The target is the transcription regulator AsnC/Lrp ligand binding domain-containing protein from Candidatus Bathyarchaeota.

Target sequence: MITAFILLTVKAGTDQKTIEKLRKYGEVKNVYEIYGAYDILARIEADSEEKIRKIQLDLEKDENVWSAQIVRVMSVWKKS

Starting minibinder: SNSELSEEELEMIAEMAARMAEEFKREMEEEFPELLELPGYELDMSVDVENQTVTLTDNFGASRTYFIEDEALLDAVERVLAQ

A model of the two together, with the target as the first chain:
Amino acid sequence: MITAFILLTVKAGTDQKTIEKLRKYGEVKNVYEIYGAYDILARIEADSEEKIRKIQLDLEKDENVWSAQIVRVMSVWKKS
Amino acid sequence: SNSELSEEELEMIAEMAARMAEEFKREMEEEFPELLELPGYELDMSVDVENQTVTLTDNFGASRTYFIEDEALLDAVERVLAQ
């Protein structure tokens, strides 16, 4: 299981539409509206990188989504 | 689905991820703005719980390490990533 975050910027006034779209993906576990350089953050858990990339590409095709940046979680390091 | 973590803890993690990504991109834009224009720009995140750090690395080899100052946030991040 791979954990990643998608950070989105969206067309003004389309936040709720985009949130509803994000919630349709089974891999999307949480969706947050945030302030700052990004409008929306989604936490994703997926079995493969391929599934994460499919979601990113699908979001980027949406005219309401200006950018979709993936932040992959590689691992937790506990000891040197 | 995420019954182990409170909604507040999940929001803390979300805010952390967004802030660190913003800071990383701001630093990269200042030093290497042309890299941010390339398609397929990706960030990898690694957490070191013992040292309380998060390291972000882009797919071009640039890397920055940030401290997690909030122990509650660190505990929440550890639980999310320990799946």

All structures and outcomes below were predicted by computation, and none was measured experimentally.

## Round 1

Binder Leu10 to Tyr came with Asp44 to Leu. Leu10, in the first helix, had grazed target Asn30, Tyr32 and Arg43; Asp44, in the first strand, had touched target Met74 and formed a salt bridge with Arg72.

Predicted binding improved, and this became the running best. Tyr10 rested against target Arg43, and Leu44 against Arg72 and Met74. Nonpolar contact may have outweighed the lost salt bridge.

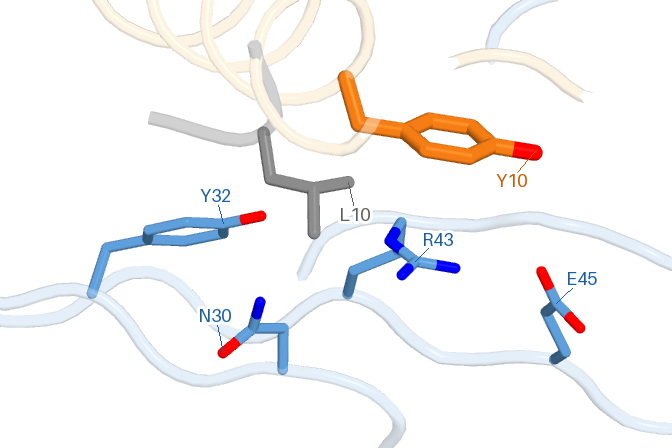
Leu10 to Tyr near target Asn30, Tyr32, Arg43 and Glu45, with the old side chain gray, the new one orange and target residues blue. Here and below, any dashes link polar atoms that lie close in one sampled model; the text goes by what most predictions agree on, which may be fewer bonds.

## Round 2

The first helix received Ala18 to Leu and Lys25 to Arg. Ala18 had brushed target Leu7, Ile34, Tyr38 and Leu41, while Lys25 had no lasting partner.

The pair came out ahead in the prediction and was kept. Leu18 met target Ile34. Arg25 lay against target Ala37 and Tyr38 and hydrogen-bonded to the Ala37 backbone. Either substitution could have been responsible.

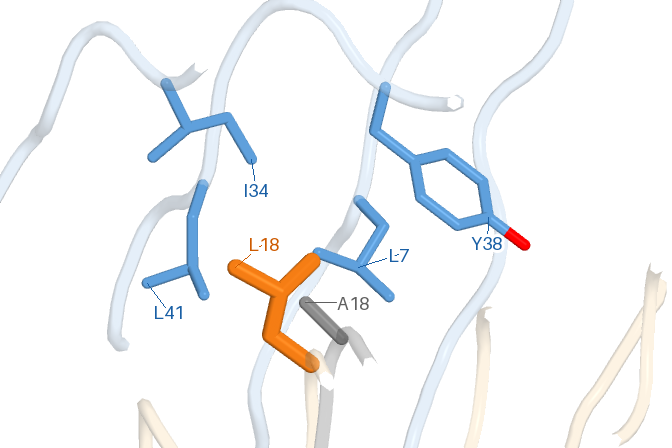
Ala18 to Leu near target Leu7, Ile34, Tyr38 and Leu41.

## Round 3

Ala14 to Asn was paired with Arg25 to Ser. Ala14 had sat against target Phe5 and Leu41, and Arg25 against Ala37 and Tyr38.

The design scored far below the running best, with no reliably predicted complex. Asparagine probably suited the nonpolar patch poorly, and serine lacked arginine's reach.

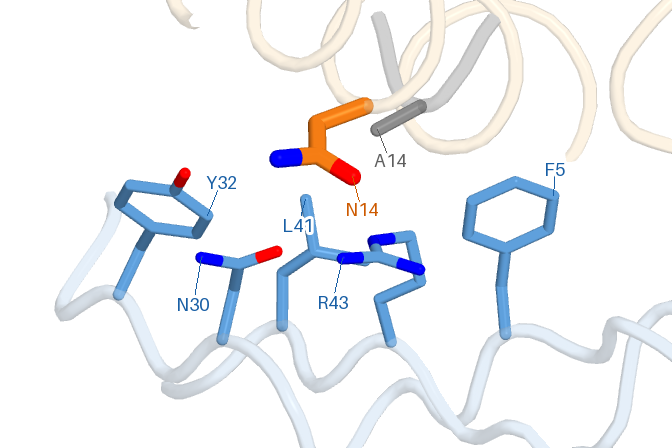
Ala14 to Asn near target Phe5, Tyr32 and Leu41.

## Round 4

The substitutions were Leu18 to Met and Arg19 to Tyr. Of these helix residues, only Leu18 had a regular target partner, Ile34.

The predicted effect was negative. Met18 reached target Leu7 as well as Ile34, and Tyr19 stayed unengaged. These contacts did not explain the decline.

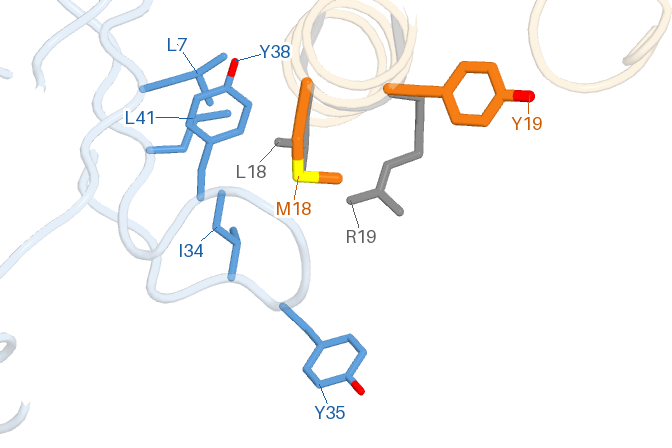
Leu18 to Met and Arg19 to Tyr near target Leu7, Ile34 and Tyr38.

## Round 5

Tyr10 to Leu accompanied Leu43 to Phe. Tyr10 had touched target Arg43 and hydrogen-bonded to Glu45. Binder Leu43, in the first strand, had contacted target Val71 and paired its backbone with Ile70 and Arg72.

Predicted binding was greatly reduced, and the binder could not be placed with confidence. Since the starting design had accommodated Leu10, crowding by Phe43 seemed the likelier cause.

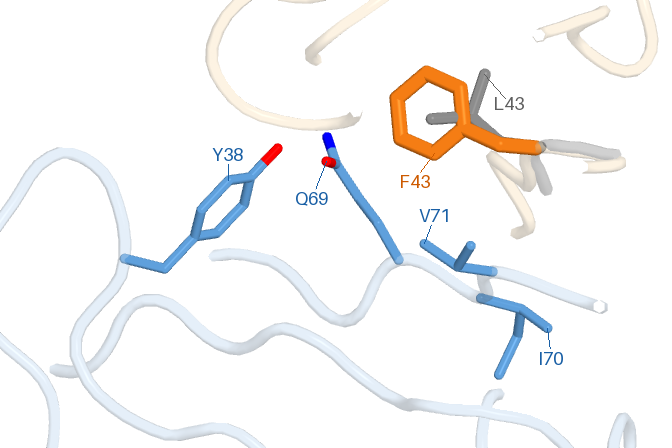
Leu43 to Phe near target Tyr38, Gln69, Ile70 and Val71.

## Round 6

This round combined Ala21 to Val, Pro39 to Asn and Leu43 to Ser. Helix residue Ala21 had skimmed target Leu7, Tyr38 and Val71, loop residue Pro39 had skimmed Glu60, and Leu43 had leaned on Val71.

The variant fell far behind in the prediction, without a trustworthy binding arrangement. Serine may have left a nonpolar gap, though the other substitutions could have contributed.

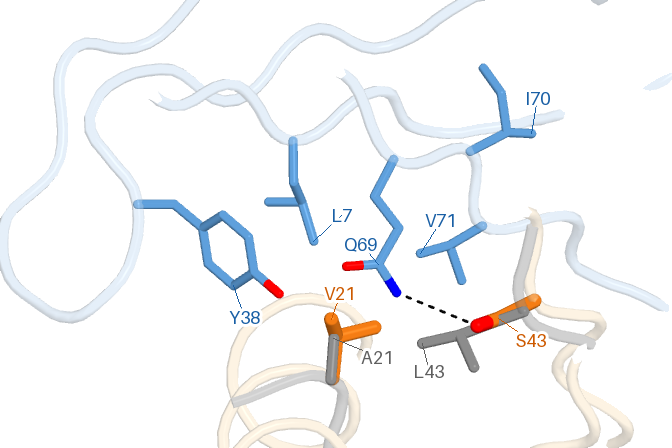
Leu43 to Ser and Ala21 to Val near target Leu7, Tyr38 and Val71.

## Round 7

Leu18 to Val was tried with Tyr41 to Leu. Leu18 had touched target Ile34. Tyr41, in the loop before the first strand, had contacted target Gln69 and made backbone hydrogen bonds with Gln56 and Ile70.

The result was inferior by the score. Binder Leu41 preserved the loop contacts, and Val18 touched target Ile34 and Leu41. Binder Ala14 lost target Leu41 and Arg25 lost Tyr38, suggesting a shifted helix.

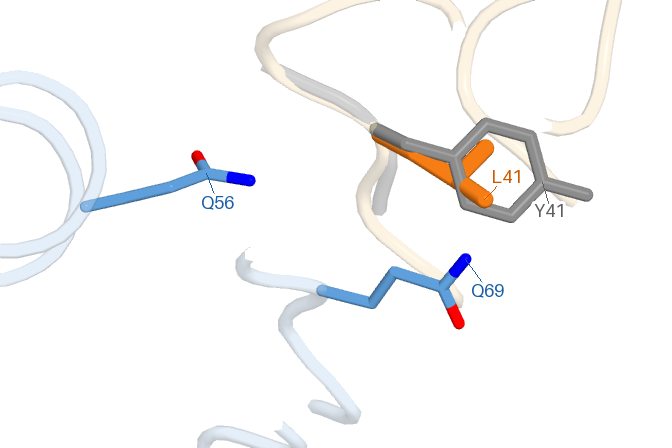
Tyr41 to Leu near target Gln56 and Gln69.

## Round 8

Glu7 to Arg and Met12 to Phe altered the first helix. Glu7 had formed a salt bridge with target Arg43; Met12 had no persistent contact.

The predicted effect was strongly negative. Neither new residue engaged the target, and binder Val47 lost backbone bonds to target Met74 and Val76. Weaker strand pairing or the missing salt bridge might have mattered.

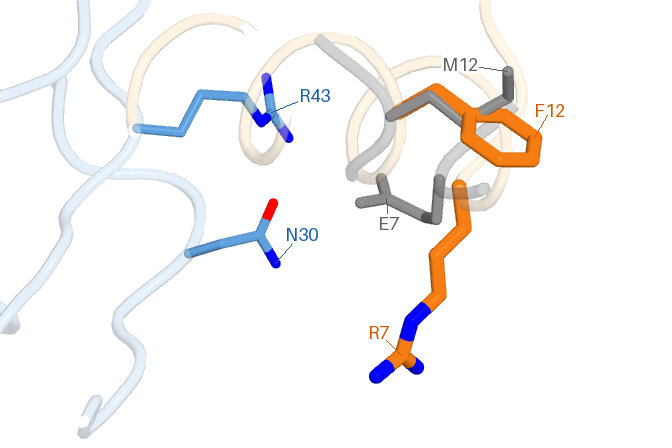
Glu7 to Arg and Met12 to Phe, with target Asn30 and Arg43.

## Round 9

Ala14 to Gly, Ala21 to Gly and Leu43 to Ile were made together. Ala14 had contacted target Phe5 and Leu41, Ala21 had grazed Leu7, Tyr38 and Val71, and Leu43 had rested on Val71.

This scored far below the running best and yielded no dependable complex. The glycines may have loosened the helix, or isoleucine's branching may have fitted poorly.

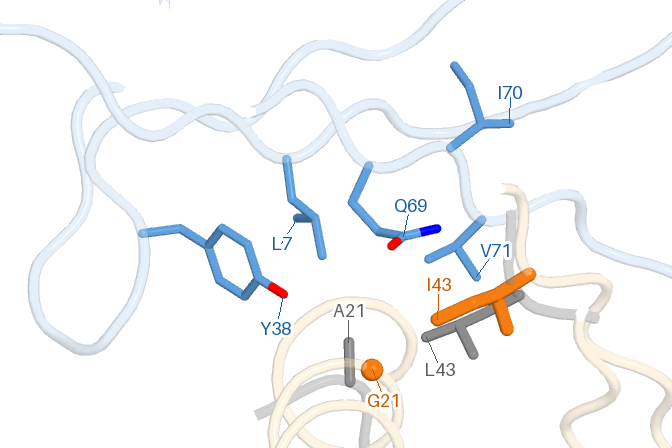
Leu43 to Ile and Ala21 to Gly near target Leu7, Tyr38 and Val71.

## Round 10

The first helix took Leu5 to Phe, Glu7 to Arg and Glu9 to Asp. Only Glu7 had engaged the target, through its salt bridge with Arg43.

The design was superior by the score and became the running best. No new side chain held a contact, but binder Met45 gained target Val71 and Leu81 gained Thr3. The salt bridge appeared dispensable, pointing to Phe12, alone or with Arg7, as the trouble in round 8.

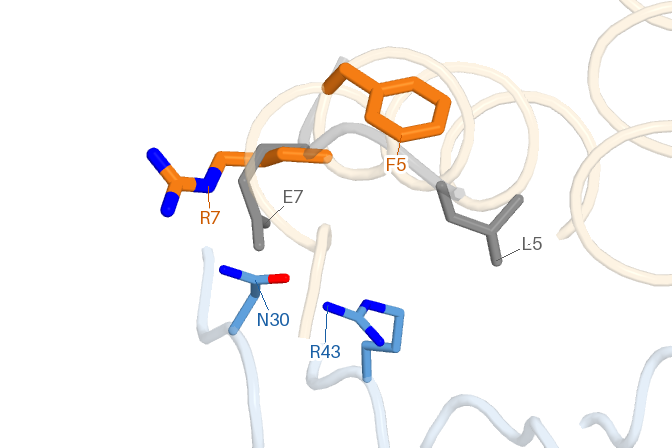
Glu7 to Arg and Leu5 to Phe, with target Asn30 and Arg43.

## Round 11

Leu18 to Ala, alone, restored the starting residue. The leucine had been touching target Ile34.

Predicted binding improved, and alanine was retained. It nestled against target Leu7, Tyr38 and Leu41, while binder Arg7 gained hydrogen bonds with Val31 and Tyr32. A smaller side chain probably let the helix settle closer. This suggested that Arg25 had driven the gain in round 2.

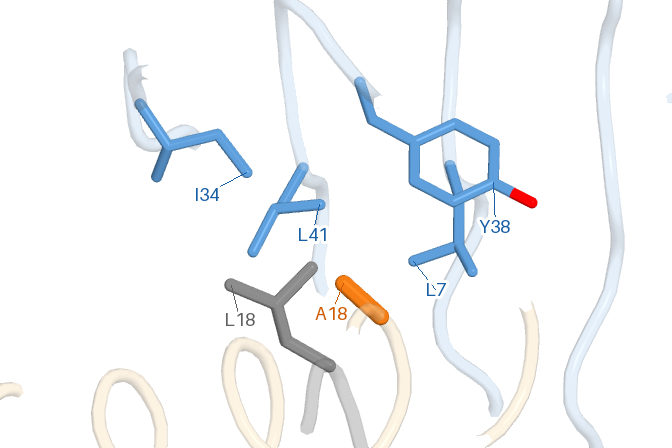
Leu18 to Ala near target Leu7, Ile34, Tyr38 and Leu41.

## Round 12

Met20 to Leu changed a helix residue with no regular target contact.

It came out ahead in the prediction and was carried forward. Leu20 also stayed clear of the target, but binder Val49 and Glu78 gained contacts with target Lys79. The effect was presumably indirect, perhaps through the binder's own packing.

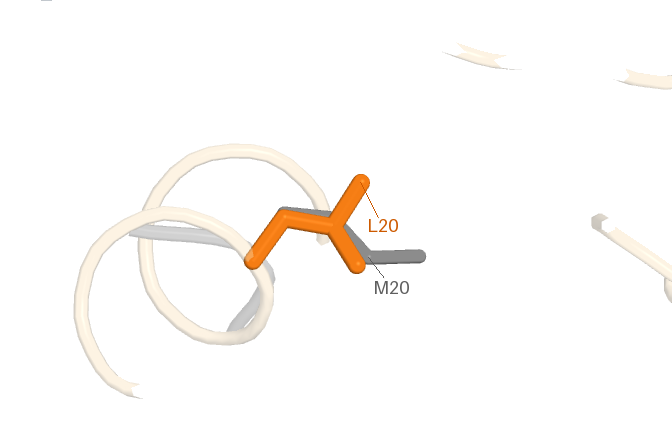
Met20 to Leu, with no target residue close enough to draw.

## Round 13

Arg25 to Met, Ser46 to Leu and Ala82 to Trp were combined. Arg25 had by now been hydrogen-bonding to target Gln69, and strand residue Ser46 to Ser75. Ala82, near the binder's end, had touched target Val76 and Lys78.

Predicted binding dropped sharply. Trp82 kept alanine's partners, but Met25 and Leu46 made only glancing contacts, and binder Arg7 lost target Val31 and Tyr32. The missing hydrogen bonds were a plausible cause.

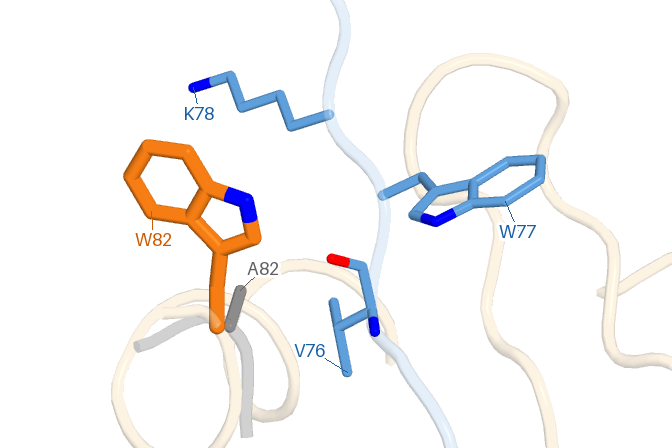
Ala82 to Trp near target Val76, Trp77 and Lys78.

## Round 14

Ala82 to Asn was tried singly, at the residue lying against target Val76 and Lys78.

Predicted binding was essentially unchanged, and the running best stood. Asn82 only brushed target Lys78, suggesting that this position contributed little.

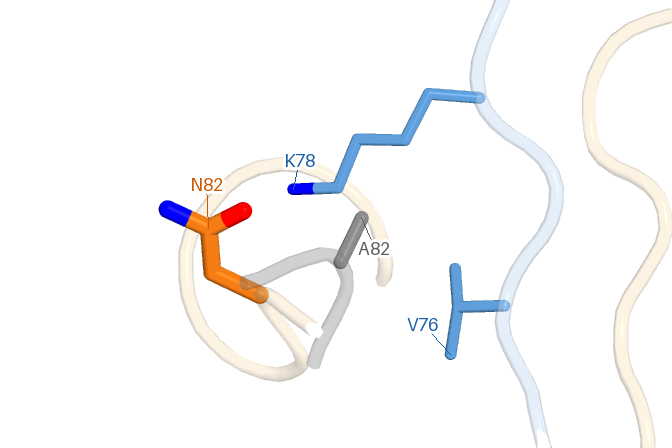
Ala82 to Asn near target Val76 and Lys78.

## Round 15

Tyr41 to Phe removed a hydroxyl from the loop residue that had touched target Gln69 and made a backbone hydrogen bond with Gln56.

The design scored below the running best. Phe41 kept the Gln69 contact, but the Gln56 bond disappeared, as did binder Gly40's bond to target Glu60. Leucine had kept the Gln56 bond in round 7, so tyrosine's advantage may have lain in positioning the loop.

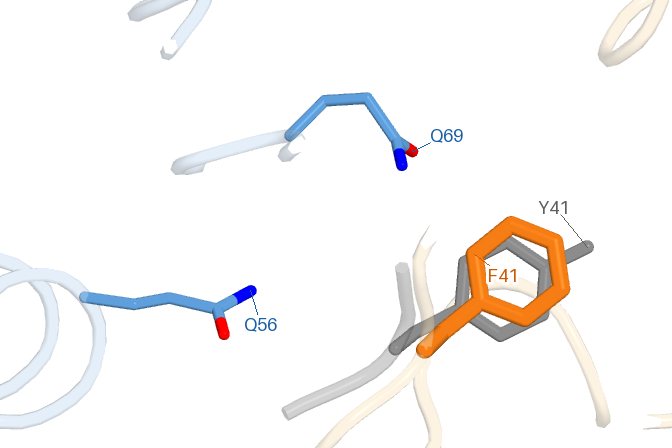
Tyr41 to Phe near target Gln56 and Gln69.

## Round 16

Phe32 to Asn, Asn59 to Gly and Glu69 to Asp changed binder loop residues, none in sustained contact with the target.

The predicted effect was positive, and all were kept. They remained unengaged, while binder Tyr41 and Glu50 gained hydrogen bonds with target Gln69 and Ser80, respectively. More comfortable loop geometry was a possible reason.

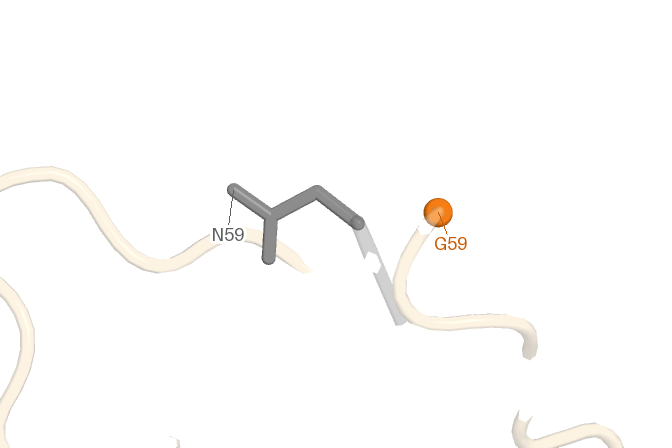
Asn59 to Gly, with no target residue near enough to show.

## What the predictions favored

The round 16 design was the best overall, scoring far above the start with a confidently predicted interface.

Final sequence: SNSEFSREDYEMIAEMAARLAEEFRREMEEENPELLELPGYELLMSVDVENQTVTLTDGFGASRTYFIDDEALLDAVERVLAQ

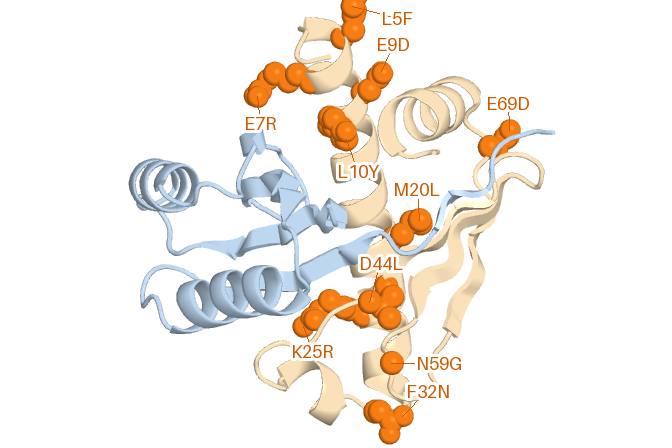
The final complex, with the target pale blue, the binder pale orange and side chains that differ from the start as orange spheres.

The predictions favored a binder strand, residues 43 to 47, paired by backbone hydrogen bonds along target Ile70 to Trp77. The best design had leucine at 43, nonpolar Leu44 against target Arg72 and Met74, and Ser46 bonded to Ser75. Tyrosine was preferred to phenylalanine at binder position 41.

In the first helix, small side chains suited the nonpolar surface around target Phe5, Leu7, Tyr38 and Leu41: alanine at 18 and probably at 14. At the edges, the best design used Arg7, Tyr10 and Arg25 to reach target Tyr32, Arg43 and Gln69, respectively.

The predictions argued against bulk at binder position 18. They also discouraged replacing Ala14, Ala21, Arg25 or Leu43, or introducing Phe12, although those large losses all came from combined substitutions.